Student: The target is a TusA family sulfurtransferase from Larsenimonas: MAQYERTLDAKGLTCPLPLLKVRQSLSDMCADDVLHIEATDPGSWRDFESFVAQAGHALLRQEERDGVFYYSIAKGAGR

The starting nanobody, numbered sequentially, is: QVQLQESGGGLVQAGGSLRLSCAVSGSEIIILAMDWYRQAPGKQRELVASLRRSGGPEYADSVKGRFTITRDNAKNTVYLQMNSLKPEDTAVYYCHARVFIPGPRPRVGDYWGQGTQVTVSS

Modelled complex:
Amino acid sequence: MAQYERTLDAKGLTCPLPLLKVRQSLSDMCADDVLHIEATDPGSWRDFESFVAQAGHALLRQEERDGVFYYSIAKGAGR
Amino acid sequence: QVQLQESGGGLVQAGGSLRLSCAVSGSEIIILAMDWYRQAPGKQRELVASLRRSGGPEYADSVKGRFTITRDNAKNTVYLQMNSLKPEDTAVYYCHARVFIPGPRPRVGDYWGQGTQVTVSS
């Protein structure tokens, strides 16, 4: 895992699991590394927006295709 | 395609100053981090200055207080202002960027410039 990007498959999971898995993945990533997430819970749209703003991360990608939501989050330096 | 181009290197006397530039080209990219590295003959490449998307600049101890990294977001260009230059600063200086490339298959990549020679004479 010498990667500066990682993927997380959260399809089929519902609140609170997609966000918990995002937090878990980011916890051992370095600043400016990118996590790509796929989810199907529509609640993830607002949840991930709120989370990245509160945690100081950046939401680089947020889109929906055929019932799947795609996100890319750049880990911030922290506060 | 993402490309990095350094400029501003050259020959300077000890105590002098140089300003290096690194322009990043490419359509619709987001720069996550910009760094300057240097490599002197027979030595390993070392990090000189780093500017992250979220956080202040960081410097190697050997250049702290003398070098300043800044960024012009409008031009996708990073600068390294090098003051009080010493002969031991002689090296090829490389720009490095970590970039998010959007699109149907977004990705993160590391890109390097070709390098620019800085020579400090005593």
């Amino acid at each position: 895992m010498a990667q500066y990007e990682r993927t997380l498959d959260a399809k089929g999971l519902t609140c609170p699991l997609p966000l918990l898995k995002v937090r878990q993945s980011l916890s051992d990533m370095c600043a400016d590394d990118v996590l790509h997430i796929e989810a199907t819970d529509p609640g993830s749209w607002r949840d991930f927006e709120s989370f990245v703003a509160q945690a100081g991360h950046a939401l680089l990608r947020q889109e929906e295709r055929d019932g799947v939501f795609y996100y890319s989050i750049a880990k911030g330096a922290g506060r | 395609q993402v490309q990095l181009q350094e400029s501003g290197g050259g020959l300077v006397q000890a105590g002098g100053s140089l300003r290096l530039s690194c322009a990043v080209s490419g359509s619709e990219i987001i720069i996550l981090a910009m760094d300057w590295y240097r490599q002197a003959p027979g030595k390993q490449r070392e990090l000189v200055a780093s500017l992250r998307r979220s956080g202040g600049p960081e410097y190697a101890d050997s250049v702290k207080g003398r070098f300043t990294i800044t960024r012009d977001n409008a031009k996708n260009t990073v600068y390294l202002q090098m003051n009080s230059l010493k002969p031991e600063d002689t090296a090829v200086y490389y720009c490095h960027a970590r970039v998010f490339i959007p699109g149907p298959r977004p990705r993160v990549g590391d890109y390097w410039g070709q390098g620019t020679q800085v020579t400090v004479s005593s």

Tutor: All structures and binding outcomes here are computed predictions, not measurements.

Student: Any binding benefit from p.Gly103Asp with p.Gly109Val?

Tutor: No predicted benefit, no harm. These CDR3 glycines only graze target Arg61 and Tyr4, and their replacements make no steady contact. Binder Arg98 loses its salt bridge to target Asp33, at no evident cost. The starting design stays.

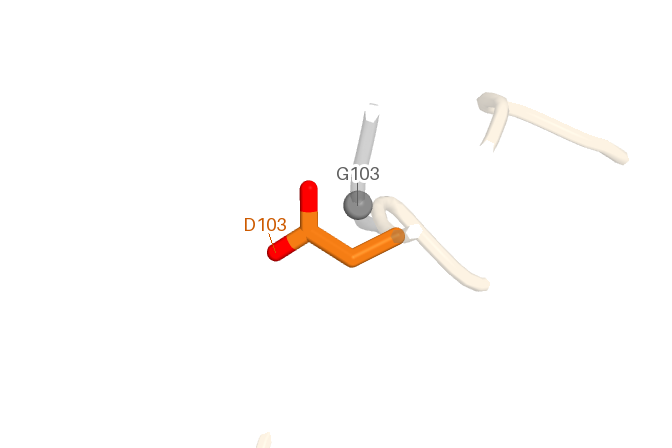
The p.Gly103Asp site, with no target residue near enough to draw; close-ups show old side chains gray, new ones orange and target residues blue. These views use one predicted model apiece and draw its polar contacts as dashes; the text counts only contacts that most of the models share.

Student: Does the variant with p.Arg53Tyr, p.Arg98Trp, p.Pro104Asp and p.Val108Tyr bind more tightly?

Tutor: No, predicted binding is far weaker, with no reliable placement on the target. Originally, Arg98 pairs with target Asp33, while Val108 nestles against target Tyr4, Glu5 and Val34. Bulky aromatics may not fit there, though the other changes could contribute.

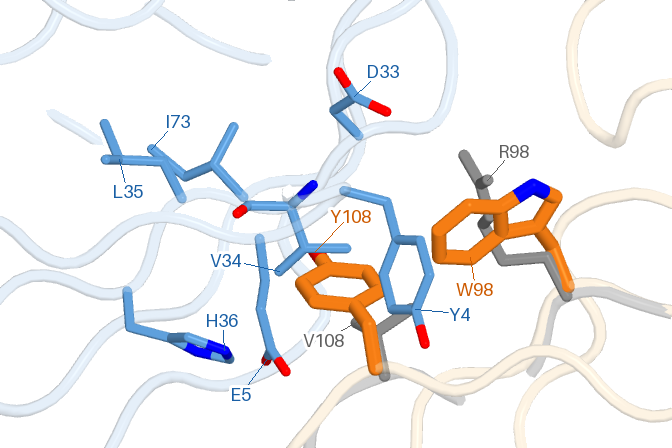
The changes p.Val108Tyr and p.Arg98Trp, overlaid on the earlier pose near target Tyr4, Glu5, Asp33 and Val34.

Student: What is your verdict on p.Ile30Leu, p.Leu32Lys, p.Arg53Asn and p.Pro106Asn?

Tutor: A large predicted hindrance, leaving no credible complex. Pro106 normally rests against target His36 and Arg61, and Leu32 brushes target Val34 and Leu60. Losing proline's rigidity or putting charge beside that hydrophobic patch could each hurt.

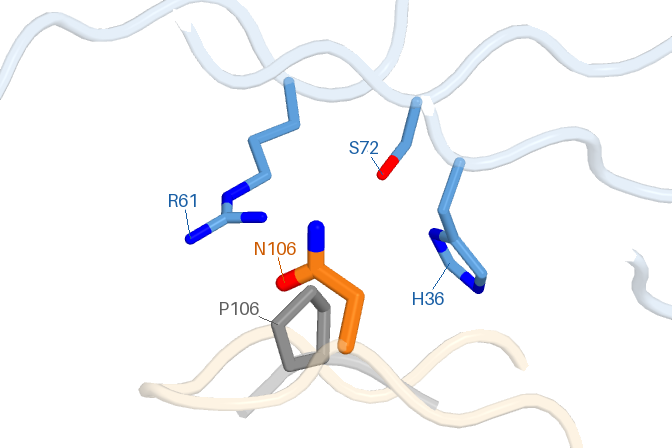
The change p.Pro106Asn, overlaid on the earlier pose near target His36, Arg61 and Ser72.

Student: Does the variant with p.Ile30Thr and p.Leu32Asn lose affinity?

Tutor: Yes, a great deal in the prediction, and its position becomes uncertain. Both original CDR1 residues lightly touch target Leu60. Making them polar may leave that greasy surface poorly covered.

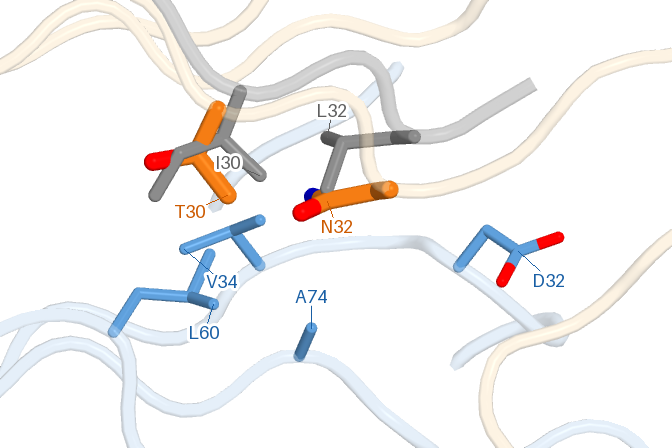
The changes p.Leu32Asn and p.Ile30Thr with target Asp32, Val34, Leu60 and Ala74.

Student: Any benefit from p.Ile30Val with p.Gly103Ser?

Tutor: Neither benefit nor harm is predicted. Valine keeps isoleucine's light, nonpolar touch on target Leu60. Ser103 finds no steady partner, and binder Pro106 slips off target His36. Neither change is adopted.

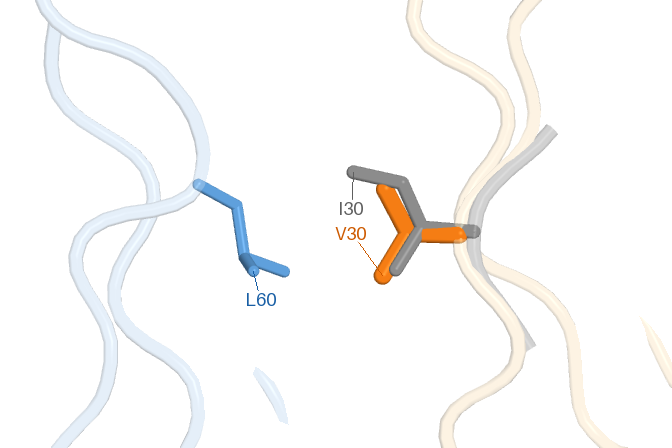
The change p.Ile30Val beside target Leu60.

Student: Does p.Gly103Ser with p.Val108Thr bind more tightly?

Tutor: No, modelled binding is far weaker, without a dependable pose. Ser103 is tolerated in the previous variant, so suspicion falls on Thr108. Valine packs against target Tyr4 and Val34 while its backbone hydrogen-bonds to target Glu5. Threonine has a similar shape, but its hydroxyl probably suits that nonpolar spot badly.

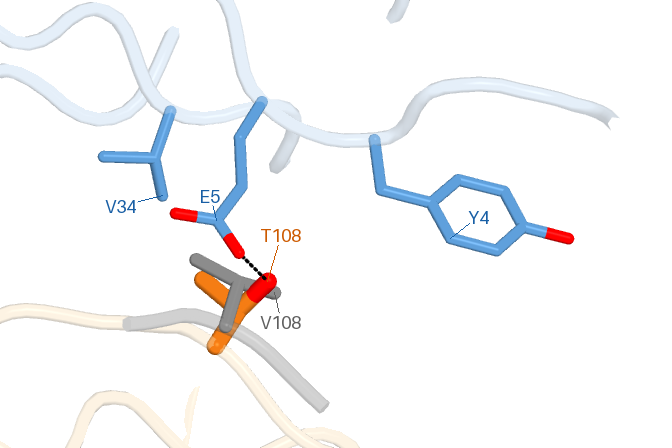
The change p.Val108Thr with target Tyr4, Glu5 and Val34.

Student: Are p.Ala33Val and p.Arg98Lys a help or a hindrance?

Tutor: Neither, by prediction. Binder Val33 gains packing against target Asp32. Lys98, also long and positive, preserves arginine's contact with target Tyr4 and salt bridge to target Asp33. The starting design remains the best design so far.

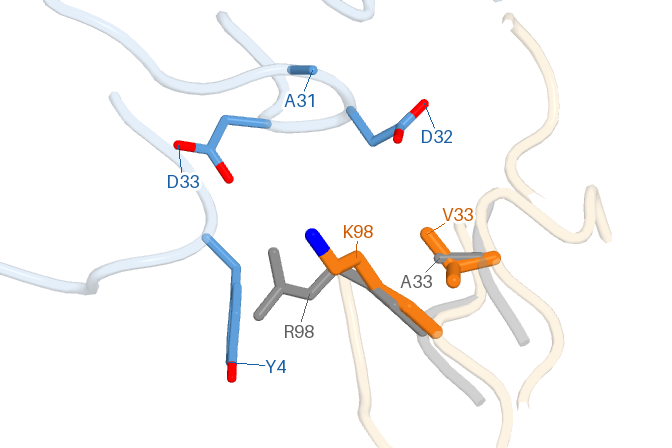
The changes p.Arg98Lys and p.Ala33Val with target Tyr4, Asp32 and Asp33.

Student: Do p.Pro102Asn and p.Pro104Arg cost affinity?

Tutor: No, predicted affinity rises, and both carry forward. Unlike the proline, Asn102 grazes target Arg61 and Glu63, and binder Gly103 gains a backbone hydrogen bond to Arg61. Removing prolines may let CDR3 settle closer, even though Arg104 brings positive charge near target Arg65.

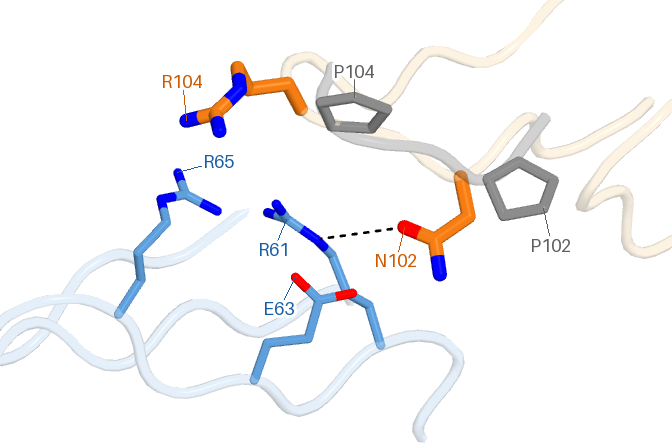
The changes p.Pro104Arg and p.Pro102Asn with target Arg61, Glu63 and Arg65.

Student: Any benefit from p.Leu32Gln, p.Phe100Lys, p.Arg107Trp and p.Gly109Ser?

Tutor: None. They are a major predicted liability, with no trustworthy docking. Phe100 ordinarily covers target Val34, His36, Leu60 and Ser72, while the other positions make only glancing contact. A charged lysine on that largely nonpolar surface is a plausible culprit, though it isn't tested alone.

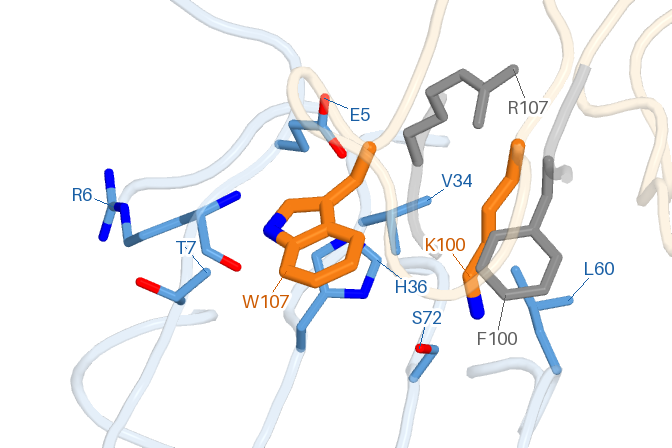
The changes p.Phe100Lys and p.Arg107Trp, overlaid on the earlier pose near target Glu5, Val34, His36 and Leu60.

Student: Does p.Arg52Asn with p.Pro106Asp bind more tightly than the best design so far?

Tutor: No, computed binding is much weaker, and no convincing pose emerges. Arg52, in CDR2, lies against target Asp32, and Pro106 against target His36 and Arg61. Aspartate might seem a match for Arg61, but proline's ring may matter more.

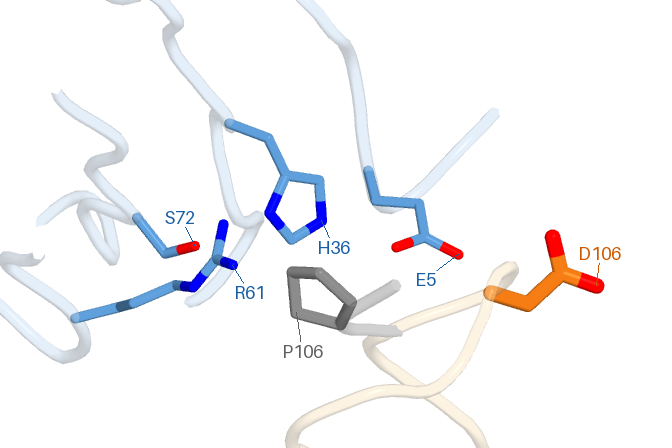
The change p.Pro106Asp, overlaid on the earlier pose near target His36 and Arg61.

Student: Your verdict on p.Leu32Phe with p.Pro106Glu?

Tutor: A severe predicted hindrance, with the binder's placement unresolved. Phenylalanine may crowd leucine's spot by target Val34 and Leu60, and glutamate removes proline's packing ring. Either could be responsible.

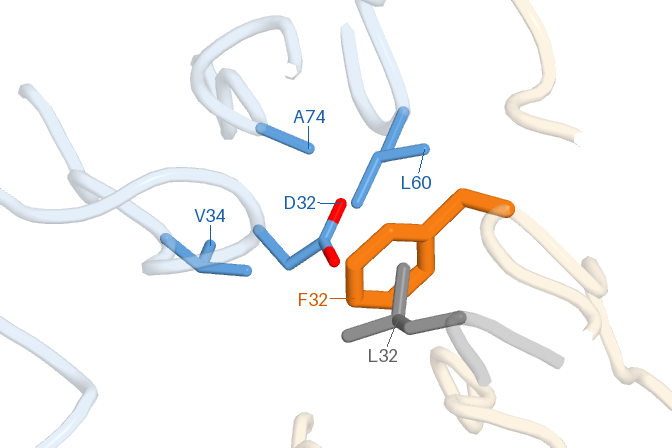
The change p.Leu32Phe with target Asp32, Val34, Leu60 and Ala74.

Student: Does the variant with p.Arg53Ser and p.Gly103His lose affinity?

Tutor: Yes, it is predicted to. Ser53 hydrogen-bonds to target Asp32, which arginine only brushes, but binder Ser54 loses its own bond there. His103 lacks glycine's backbone bond to target Arg61, and binder Phe100 leaves target His36. These losses apparently outweigh the gains, which include a bond from binder Asn102 to target Glu63.

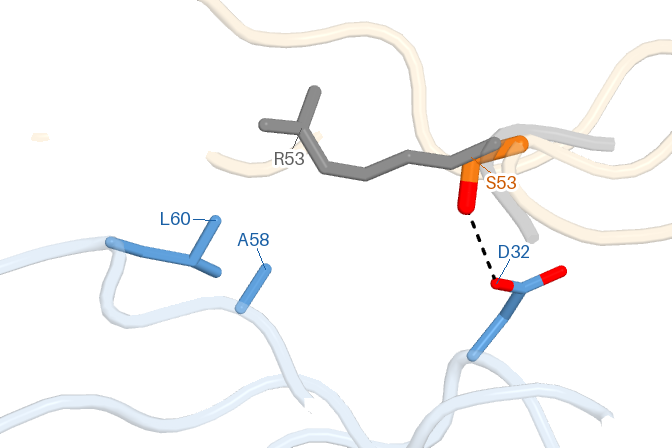
The change p.Arg53Ser with target Asp32, Ala58 and Leu60.

Student: Any benefit from p.Ile30Val, p.Arg52Ser, p.Arg107His and p.Asp110Val?

Tutor: Yes, a large predicted benefit, and all carry forward. Ser52 hydrogen-bonds to target Asp32, where arginine had only packed. Val110 keeps aspartate's contact with target Tyr4, perhaps suiting the ring better without a charge. Val30 and His107 touch the target lightly, and binder Leu32 now packs against target Val34. Binder Ser54 and Gly103 lose bonds to target Ala77 and Arg61. No single change can take the credit.

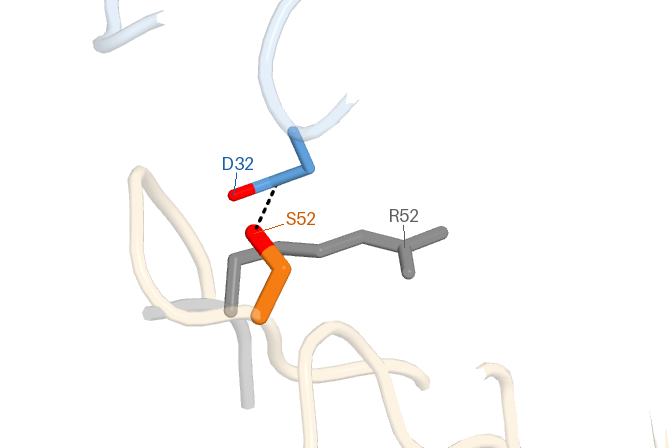
The change p.Arg52Ser beside target Asp32.

Student: Does p.Ser52Thr with p.Val110Ile bind more tightly?

Tutor: No, predicted binding is weaker. The hydrogen bond to target Asp32 and the packing on target Tyr4 both persist, so contacts don't explain it. The extra bulk may fit less well at either site.

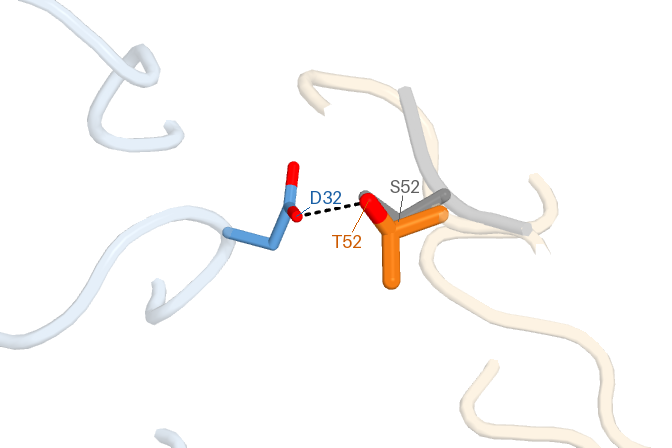
The change p.Ser52Thr beside target Asp32.

Student: Are p.Arg98Met and p.Phe100Glu a help or a hindrance?

Tutor: A large predicted hindrance, with no reliable binding arrangement. Methionine cannot make arginine's salt bridge to target Asp33, and glutamate puts charge where phenylalanine covers target Val34 and Leu60. The first variant loses that bridge harmlessly, so I suspect Glu100 more.

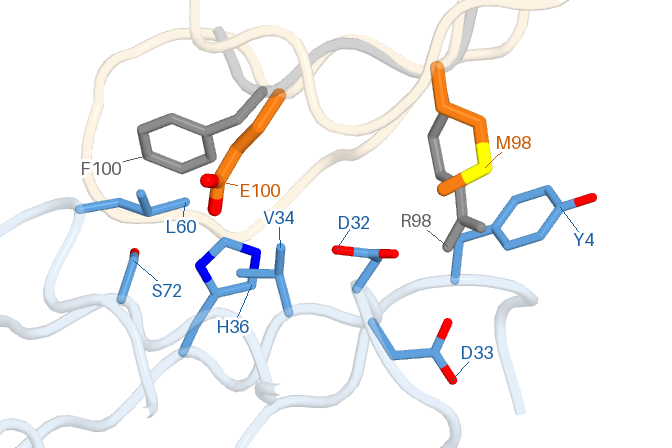
The changes p.Arg98Met and p.Phe100Glu, overlaid on the earlier pose near target Asp33, Val34, His36 and Leu60.

Student: Do p.Ile101Val and p.Arg105Pro cost affinity?

Tutor: No, predicted affinity improves, and both are kept. Neither position steadily touches the target before or after. Yet binder Phe100 gains packing on target Arg61, and binder Asn102 hydrogen-bonds to target Glu63, suggesting a better-shaped CDR3.

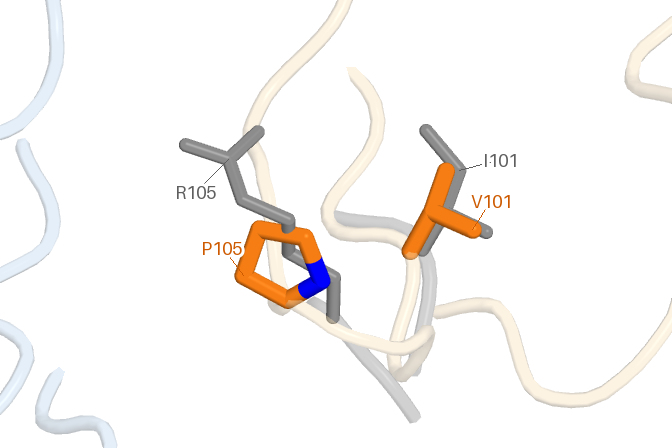
The changes p.Ile101Val and p.Arg105Pro, with no target residue near enough to draw.

Student: Which design is best overall?

Tutor: That last variant, with a confidently modelled interface and far better predicted binding than the start: QVQLQESGGGLVQAGGSLRLSCAVSGSEIVILAMDWYRQAPGKQRELVASLSRSGGPEYADSVKGRFTITRDNAKNTVYLQMNSLKPEDTAVYYCHARVFVNGRPPHVGVYWGQGTQVTVSS

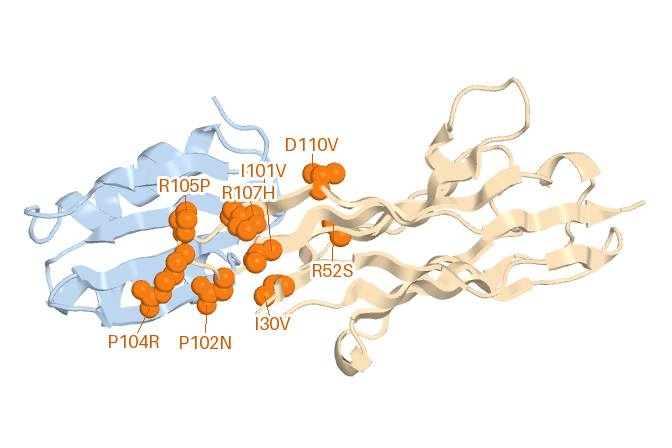
The final complex, with the target pale blue, the binder pale orange and side chains differing from the start as orange spheres.

Student: What does this target want from a binder?

Tutor: The predictions favor nonpolar side chains over its strands: aromatic Phe100 across target Val34, His36 and Leu60, Leu32 and Val108 against target Val34, Pro106 against target His36 and Arg61, and Val110 on target Tyr4.

Around these, they favor small hydroxyl side chains at binder positions 52 and 54 for target Asp32, a positive residue at 98 for target Asp33, and Asn102 for target Arg61 and Glu63.

They disfavor variants that put polar or charged residues at binder positions 32, 100, 106 or 108, or add bulk at 32, 108, or 52 and 110 together. Because the changes come in groups, these individual preferences remain inferences.